Nanobody variants against a DUF3293 domain-containing protein

The target was a DUF3293 domain-containing protein from Acetobacteraceae.

Target sequence: MTSPLVAAYRRSTYEAAGAAARIGRRSAAVDALLARLGVWEGGFVTAWNPYSRPMPRGWNDRMLARLRETARRLPLVEGKGGAKGWQERHLLVGGDPRRIAVLAHRFRQVAIVAVRRGQAARLVMLRPQCPSGNRSSDLNRL

Starting nanobody, numbered sequentially along the chain: QVQLVESGGGLVQPGRSLRLSCAASGYTSNIYLMAWYRQAPGKQRELVASIYRGGDTEYADSVKGRFTISRDNGKNTVYLQMNSLKPEDTAVYYCNVNGSDYWGQGTQVTVSS

Every structure and outcome here came from computer prediction, and none was measured in the lab.

The first variant carried Glu58Asp in the nanobody's CDR2, and its predicted affinity for the target improved. Glu58 had rested against Arg36, on a target helix, and formed a salt bridge with it. Aspartate kept that bridge with a side chain one carbon shorter, and the binder's Asp56 gained a bridge to the same arginine. The shorter acid may have let the arginine settle where both negative charges could reach it. This variant became the parent, the design on which further swaps were made.

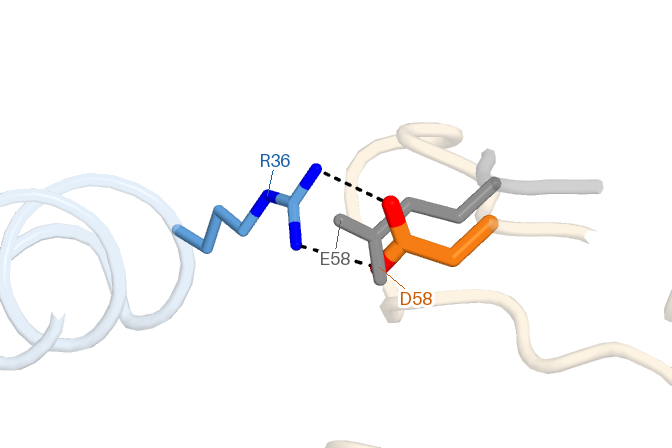
Glu58Asp beside the target's Arg36, with the old side chain in gray, the new one in orange and target residues in blue. Only one of the repeated predictions is pictured each time, with dashes for its possible hydrogen bonds; some don't hold up in repeat predictions, and the text doesn't count them.

For the Asn30Ser variant, in CDR1, the modelled strength of binding stayed about the same. The asparagine had only grazed the target's Arg72, and serine did likewise. Exchanging one small polar residue for another at the rim of the interface apparently mattered little, and the parent kept Asn30.

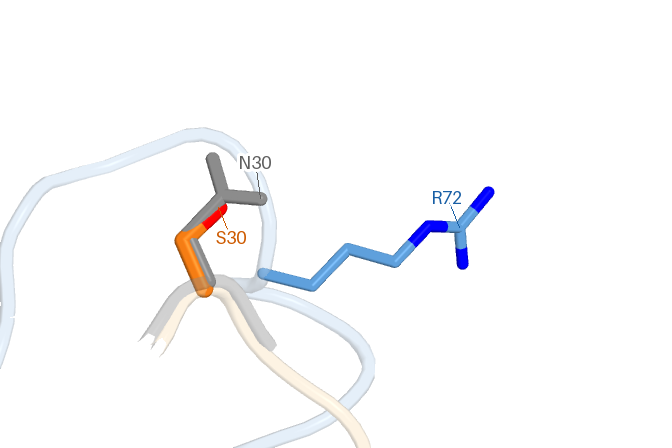
Asn30Ser with the target's Arg72.

Introduced into the parent's CDR2, Tyr52Arg produced a predicted gain in binding. The tyrosine had lain against the target's Leu33 and Arg36. Arginine instead hydrogen-bonded to the backbone of Arg36 and stretched along Leu37 and Gly38, where the helix gives way to a loop. The end of a helix exposes carbonyl oxygens, which suit a long, positively charged hydrogen-bond donor.

The whole pose shifted as well. The binder's Tyr32 gained a hydrogen bond to the backbone of the target's Leu37, and the binder's own Leu33 came to rest on that leucine. Nanobody Ser29 moved from the target's Arg72 to Arg68, while Tyr27 lost its contact with Arg68 and Asp56 stopped leaning on Arg36. The benefit probably reflected this resettling as well as the arginine's own contacts. Arg52 joined Asp58 in the parent.

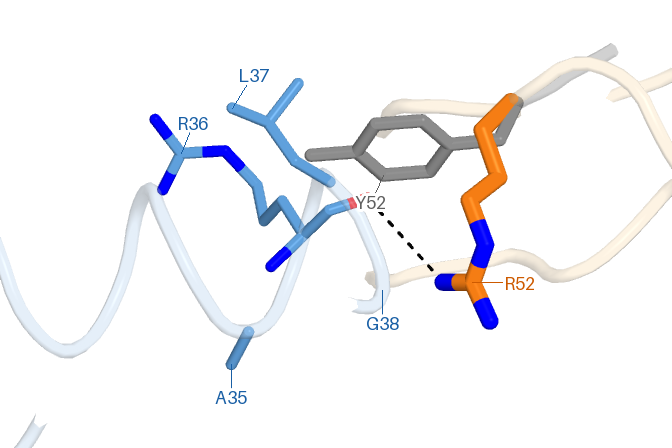
Tyr52Arg with the target's Ala35, Arg36, Leu37 and Gly38, the old binder laid onto the new pose.

Next door in CDR2 came Arg53Phe, and computed affinity worsened sharply. Arg53 had made a hydrogen bond to the backbone of Arg73, in a target loop. Phenylalanine, whose side chain has no donor, found no lasting contact, and the binder's Ser29 also came away from the target's Arg68. An arginine might look out of place beside an arginine-rich loop, but its partner was the backbone, and that bond seems to have helped anchor the nanobody. The parent kept Arg53.

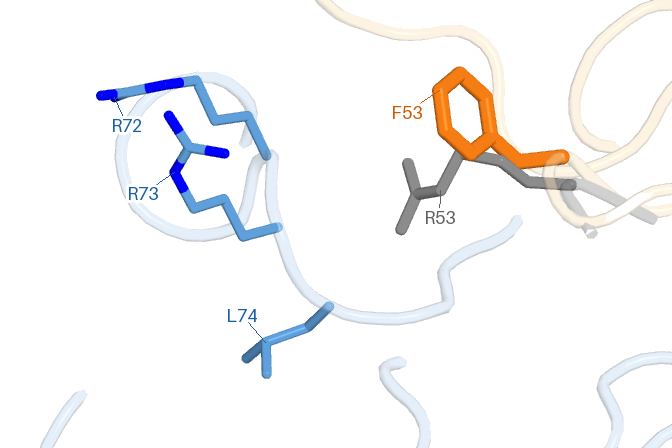
Arg53Phe with the target's Arg72, Arg73 and Leu74.

For the Asp58Glu variant, which restored the original CDR2 residue, the expected strength of binding shrank greatly. Asp58 had been sitting against the target's Arg36, and with glutamate the model could no longer place the nanobody reliably. The starting design had accommodated glutamate, so the context evidently mattered. Perhaps the pose adopted with Arg52 left less room for the extra carbon. Asp58 stayed.

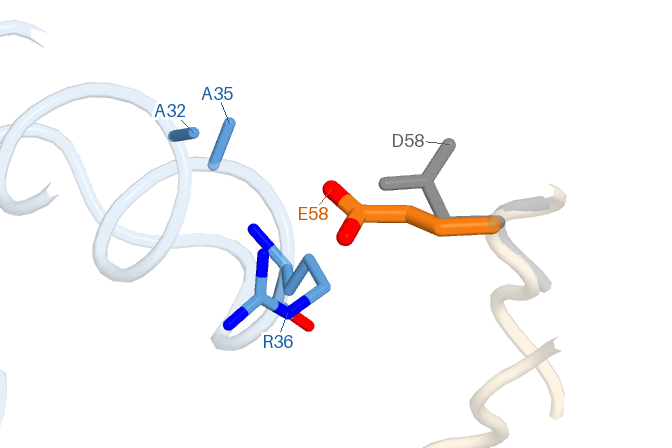
Asp58Glu laid onto the parent's pose, with the target's Ala32, Ala35 and Arg36.

Placed in CDR1, Ser29Phe produced a large loss in predicted binding. The serine had nestled against Arg68 on a target helix, whereas the variant had no dependable binding pose. Aromatic rings can stack well on arginine, but they need space, and a spot that fitted serine may have been too shallow for one. The swap was dropped.

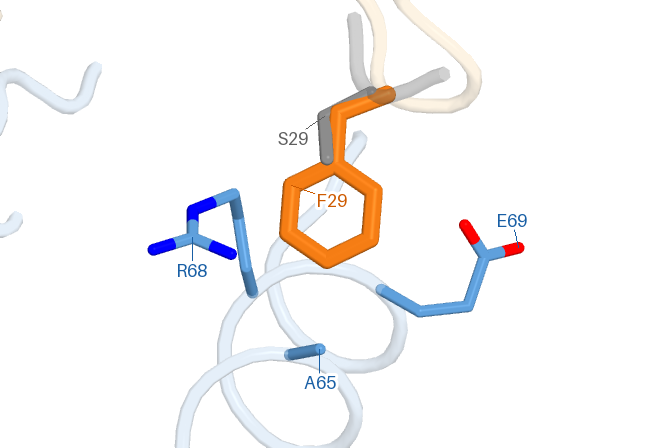
Ser29Phe laid onto the parent's pose, with the target's Ala65, Arg68 and Glu69.

With Ser50Lys, in CDR2, modelled affinity fell steeply. Ser50 had only brushed the target's Arg36, yet with lysine there the position of the whole nanobody became uncertain. A long, positive side chain could have crowded that arginine and repelled it. A residue that makes little contact may still be useful for the room it leaves, and the parent retained its serine.

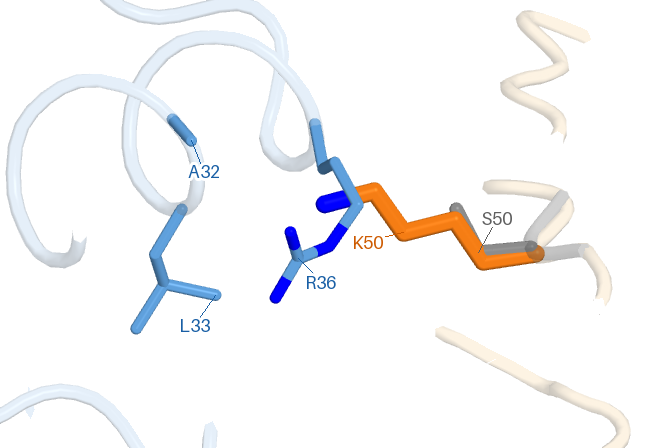
Ser50Lys laid onto the parent's pose, with the target's Ala32, Leu33 and Arg36.

For the Ser100Tyr variant, in CDR3, the computed strength of binding held roughly level. Serine had lain against Glu78 on a target strand, and tyrosine did the same without picking up another partner. The position seemed to have space for a ring but little to offer it. Ser100 remained.

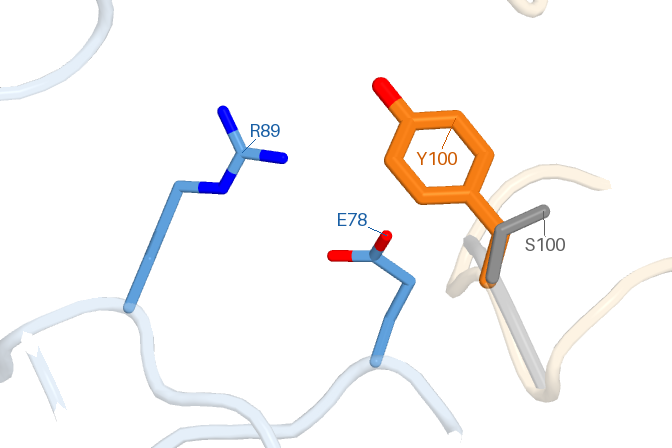
Ser100Tyr with the target's Glu78 and Arg89.

Made in the same loop, Asn98Phe brought a large predicted loss in binding. The backbone of Asn98 had been hydrogen-bonded to the backbone of the target's Glu78, much as neighboring strands pair in a sheet. The phenylalanine variant gave no trustworthy pose. A backbone bond does not use the side chain directly, but it requires the two chains to come close, which a bulky ring may have prevented. The parent was unchanged.

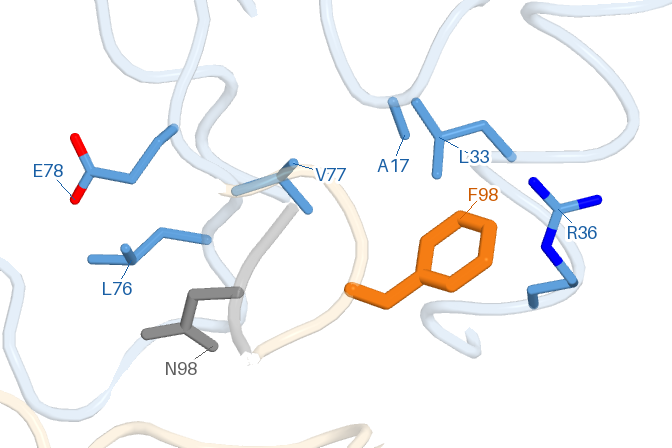
Asn98Phe with the target's Ala17, Leu33, Arg36, Leu76, Val77 and Glu78.

Back in CDR2, Arg52His was tried, and expected affinity worsened markedly. Arginine had bonded to the backbone of the target's Arg36 and covered Leu37 and Gly38. With histidine, the prediction did not settle on a convincing complex. Histidine can donate a hydrogen bond, but it is shorter and usually uncharged. Since tyrosine had also done less well, arginine's combination of reach, flexibility and charge probably suited this helix end. Arg52 was kept.

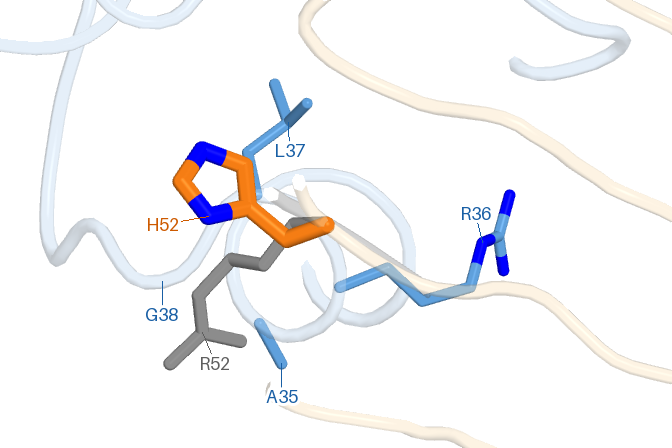
Arg52His laid onto the parent's pose, with the target's Ala35, Arg36, Leu37 and Gly38.

For the Asn98Glu variant, in CDR3, the predicted strength of binding dropped a long way. The backbone hydrogen bond to the target's Glu78 disappeared, and the new glutamate only skimmed Val77 and Glu78. Repulsion between the two acids may have contributed, although uncharged phenylalanine had also fared badly, so extra size was a plausible shared cause. The swap was not carried forward.

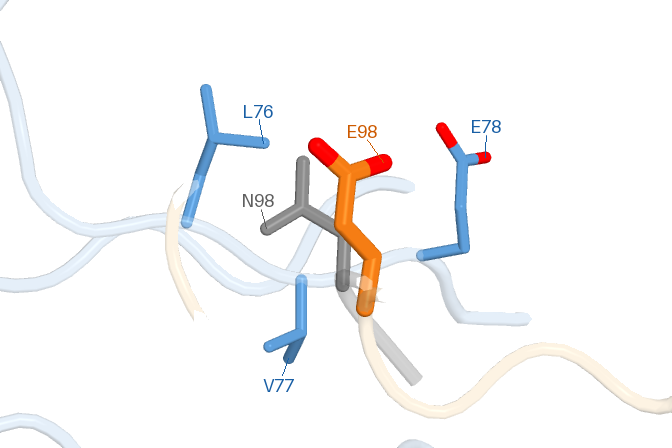
Asn98Glu with the target's Leu76, Val77 and Glu78.

Introduced at the same position, Asn98His produced a heavy loss in modelled binding. In place of the parent's backbone pairing with the target's Glu78, there was no reliable pose to inspect. Aromatic, acidic and polar replacements had now all scored poorly, and each was larger than asparagine. That suggested a tight site where a compact residue let the backbones meet. Asn98 stayed.

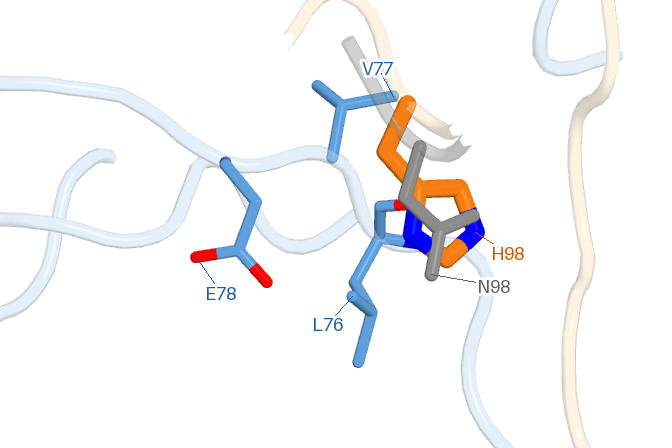
Asn98His laid onto the parent's pose, with the target's Leu76, Val77 and Glu78.

In CDR1 came Tyr32Met, and computed affinity declined severely. Tyr32 had done two jobs, lying against the target's Leu37 and Pro75 and hydrogen-bonding to the backbone of Leu37. The methionine variant could not be placed with any certainty. Methionine is hydrophobic but has neither a flat ring nor a hydroxyl, and this swap could not show which was missed more. The parent kept its tyrosine.

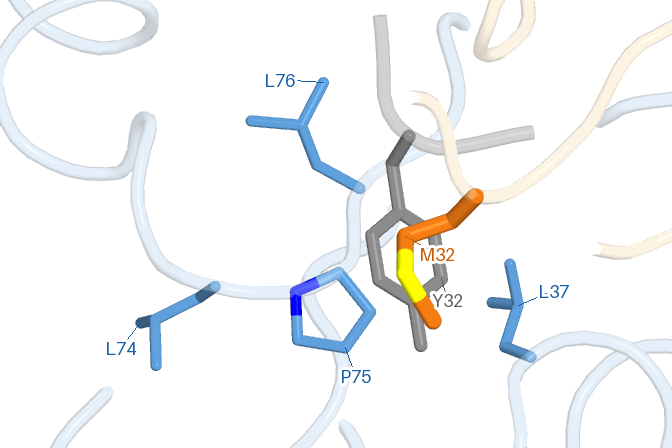
Tyr32Met with the target's Leu37, Leu74, Pro75 and Leu76.

For the Asp101Phe variant, in CDR3, the predicted strength of binding grew. The aspartate had made no consistent contact with the target. Phenylalanine spread across the target's Glu78, Gly79, Lys80 and Arg89, and the binder's Tyr27 gained close contacts with Arg68 and Glu78. Although this patch is charged, glycine leaves a flat opening on the strand, and the long side chains around it offer carbon-rich stems, which probably made a good bed for a ring. This variant became the parent.

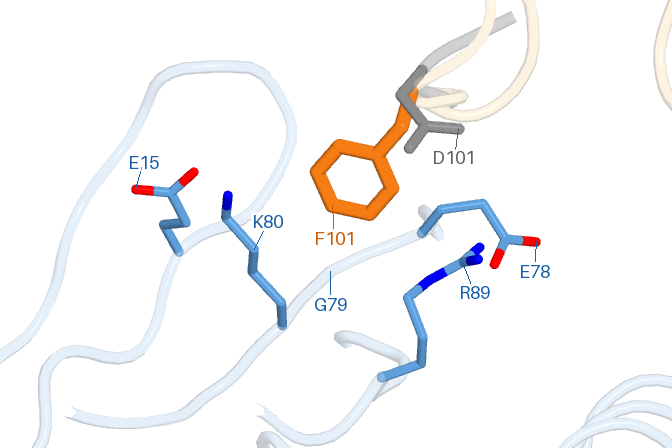
Asp101Phe with the target's Glu15, Glu78, Gly79, Lys80 and Arg89.

Put into this new parent, Phe101Glu produced a loss in expected binding. Glutamate formed a salt bridge with the target's Lys80 but gave up the ring's broad contact, and the binder's Tyr27 slipped off the target's Arg68. An exposed charge pair competes with water, and here it was apparently worth less than covering the patch. Phe101 was retained.

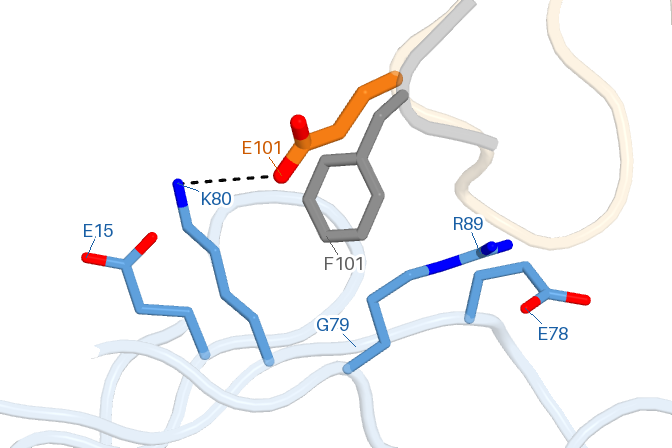
Phe101Glu with the target's Glu15, Glu78, Gly79, Lys80 and Arg89.

The best design overall combined Glu58Asp, Tyr52Arg and Asp101Phe. It was predicted to bind far better than the starting nanobody, and its interface was modelled with confidence.

Final sequence: QVQLVESGGGLVQPGRSLRLSCAASGYTSNIYLMAWYRQAPGKQRELVASIRRGGDTDYADSVKGRFTISRDNGKNTVYLQMNSLKPEDTAVYYCNVNGSFYWGQGTQVTVSS

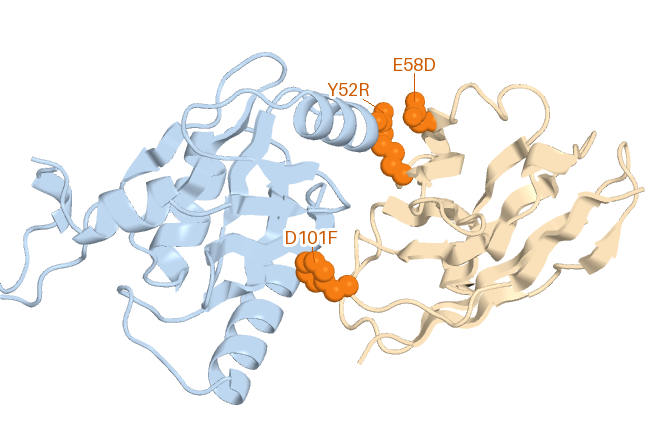
The final complex, with the target in pale blue, the binder in pale orange and the side chains that differ from the start as orange spheres.

The predictions favored a binder that combined hydrogen bonds to the target's backbone with well-placed rings. Around the target's Arg36 to Gly38, they preferred a long arginine at binder position 52, a short acid at 58 and tyrosine at 32, supported by the nanobody's Leu33 and framework Leu47. The target's Arg72 and Arg73 offered backbone partners for the binder's Arg53. Along the target's Glu78 to Lys80 strand, the favored residues were a compact asparagine at 98 and phenylalanine at 101, with the binder's Tyr27 spanning Glu78 and Arg68.

Binder positions 30 and 100 tolerated the swaps tried without any clear benefit. The predictions argued against a ring at 29, a long positive side chain at 50, larger residues at 58 or 98, and giving up the hydrogen-bonding side chains of Tyr32, Arg52 or Arg53. At 101, they favored covering the target's surface with a ring over pairing with one of its charges.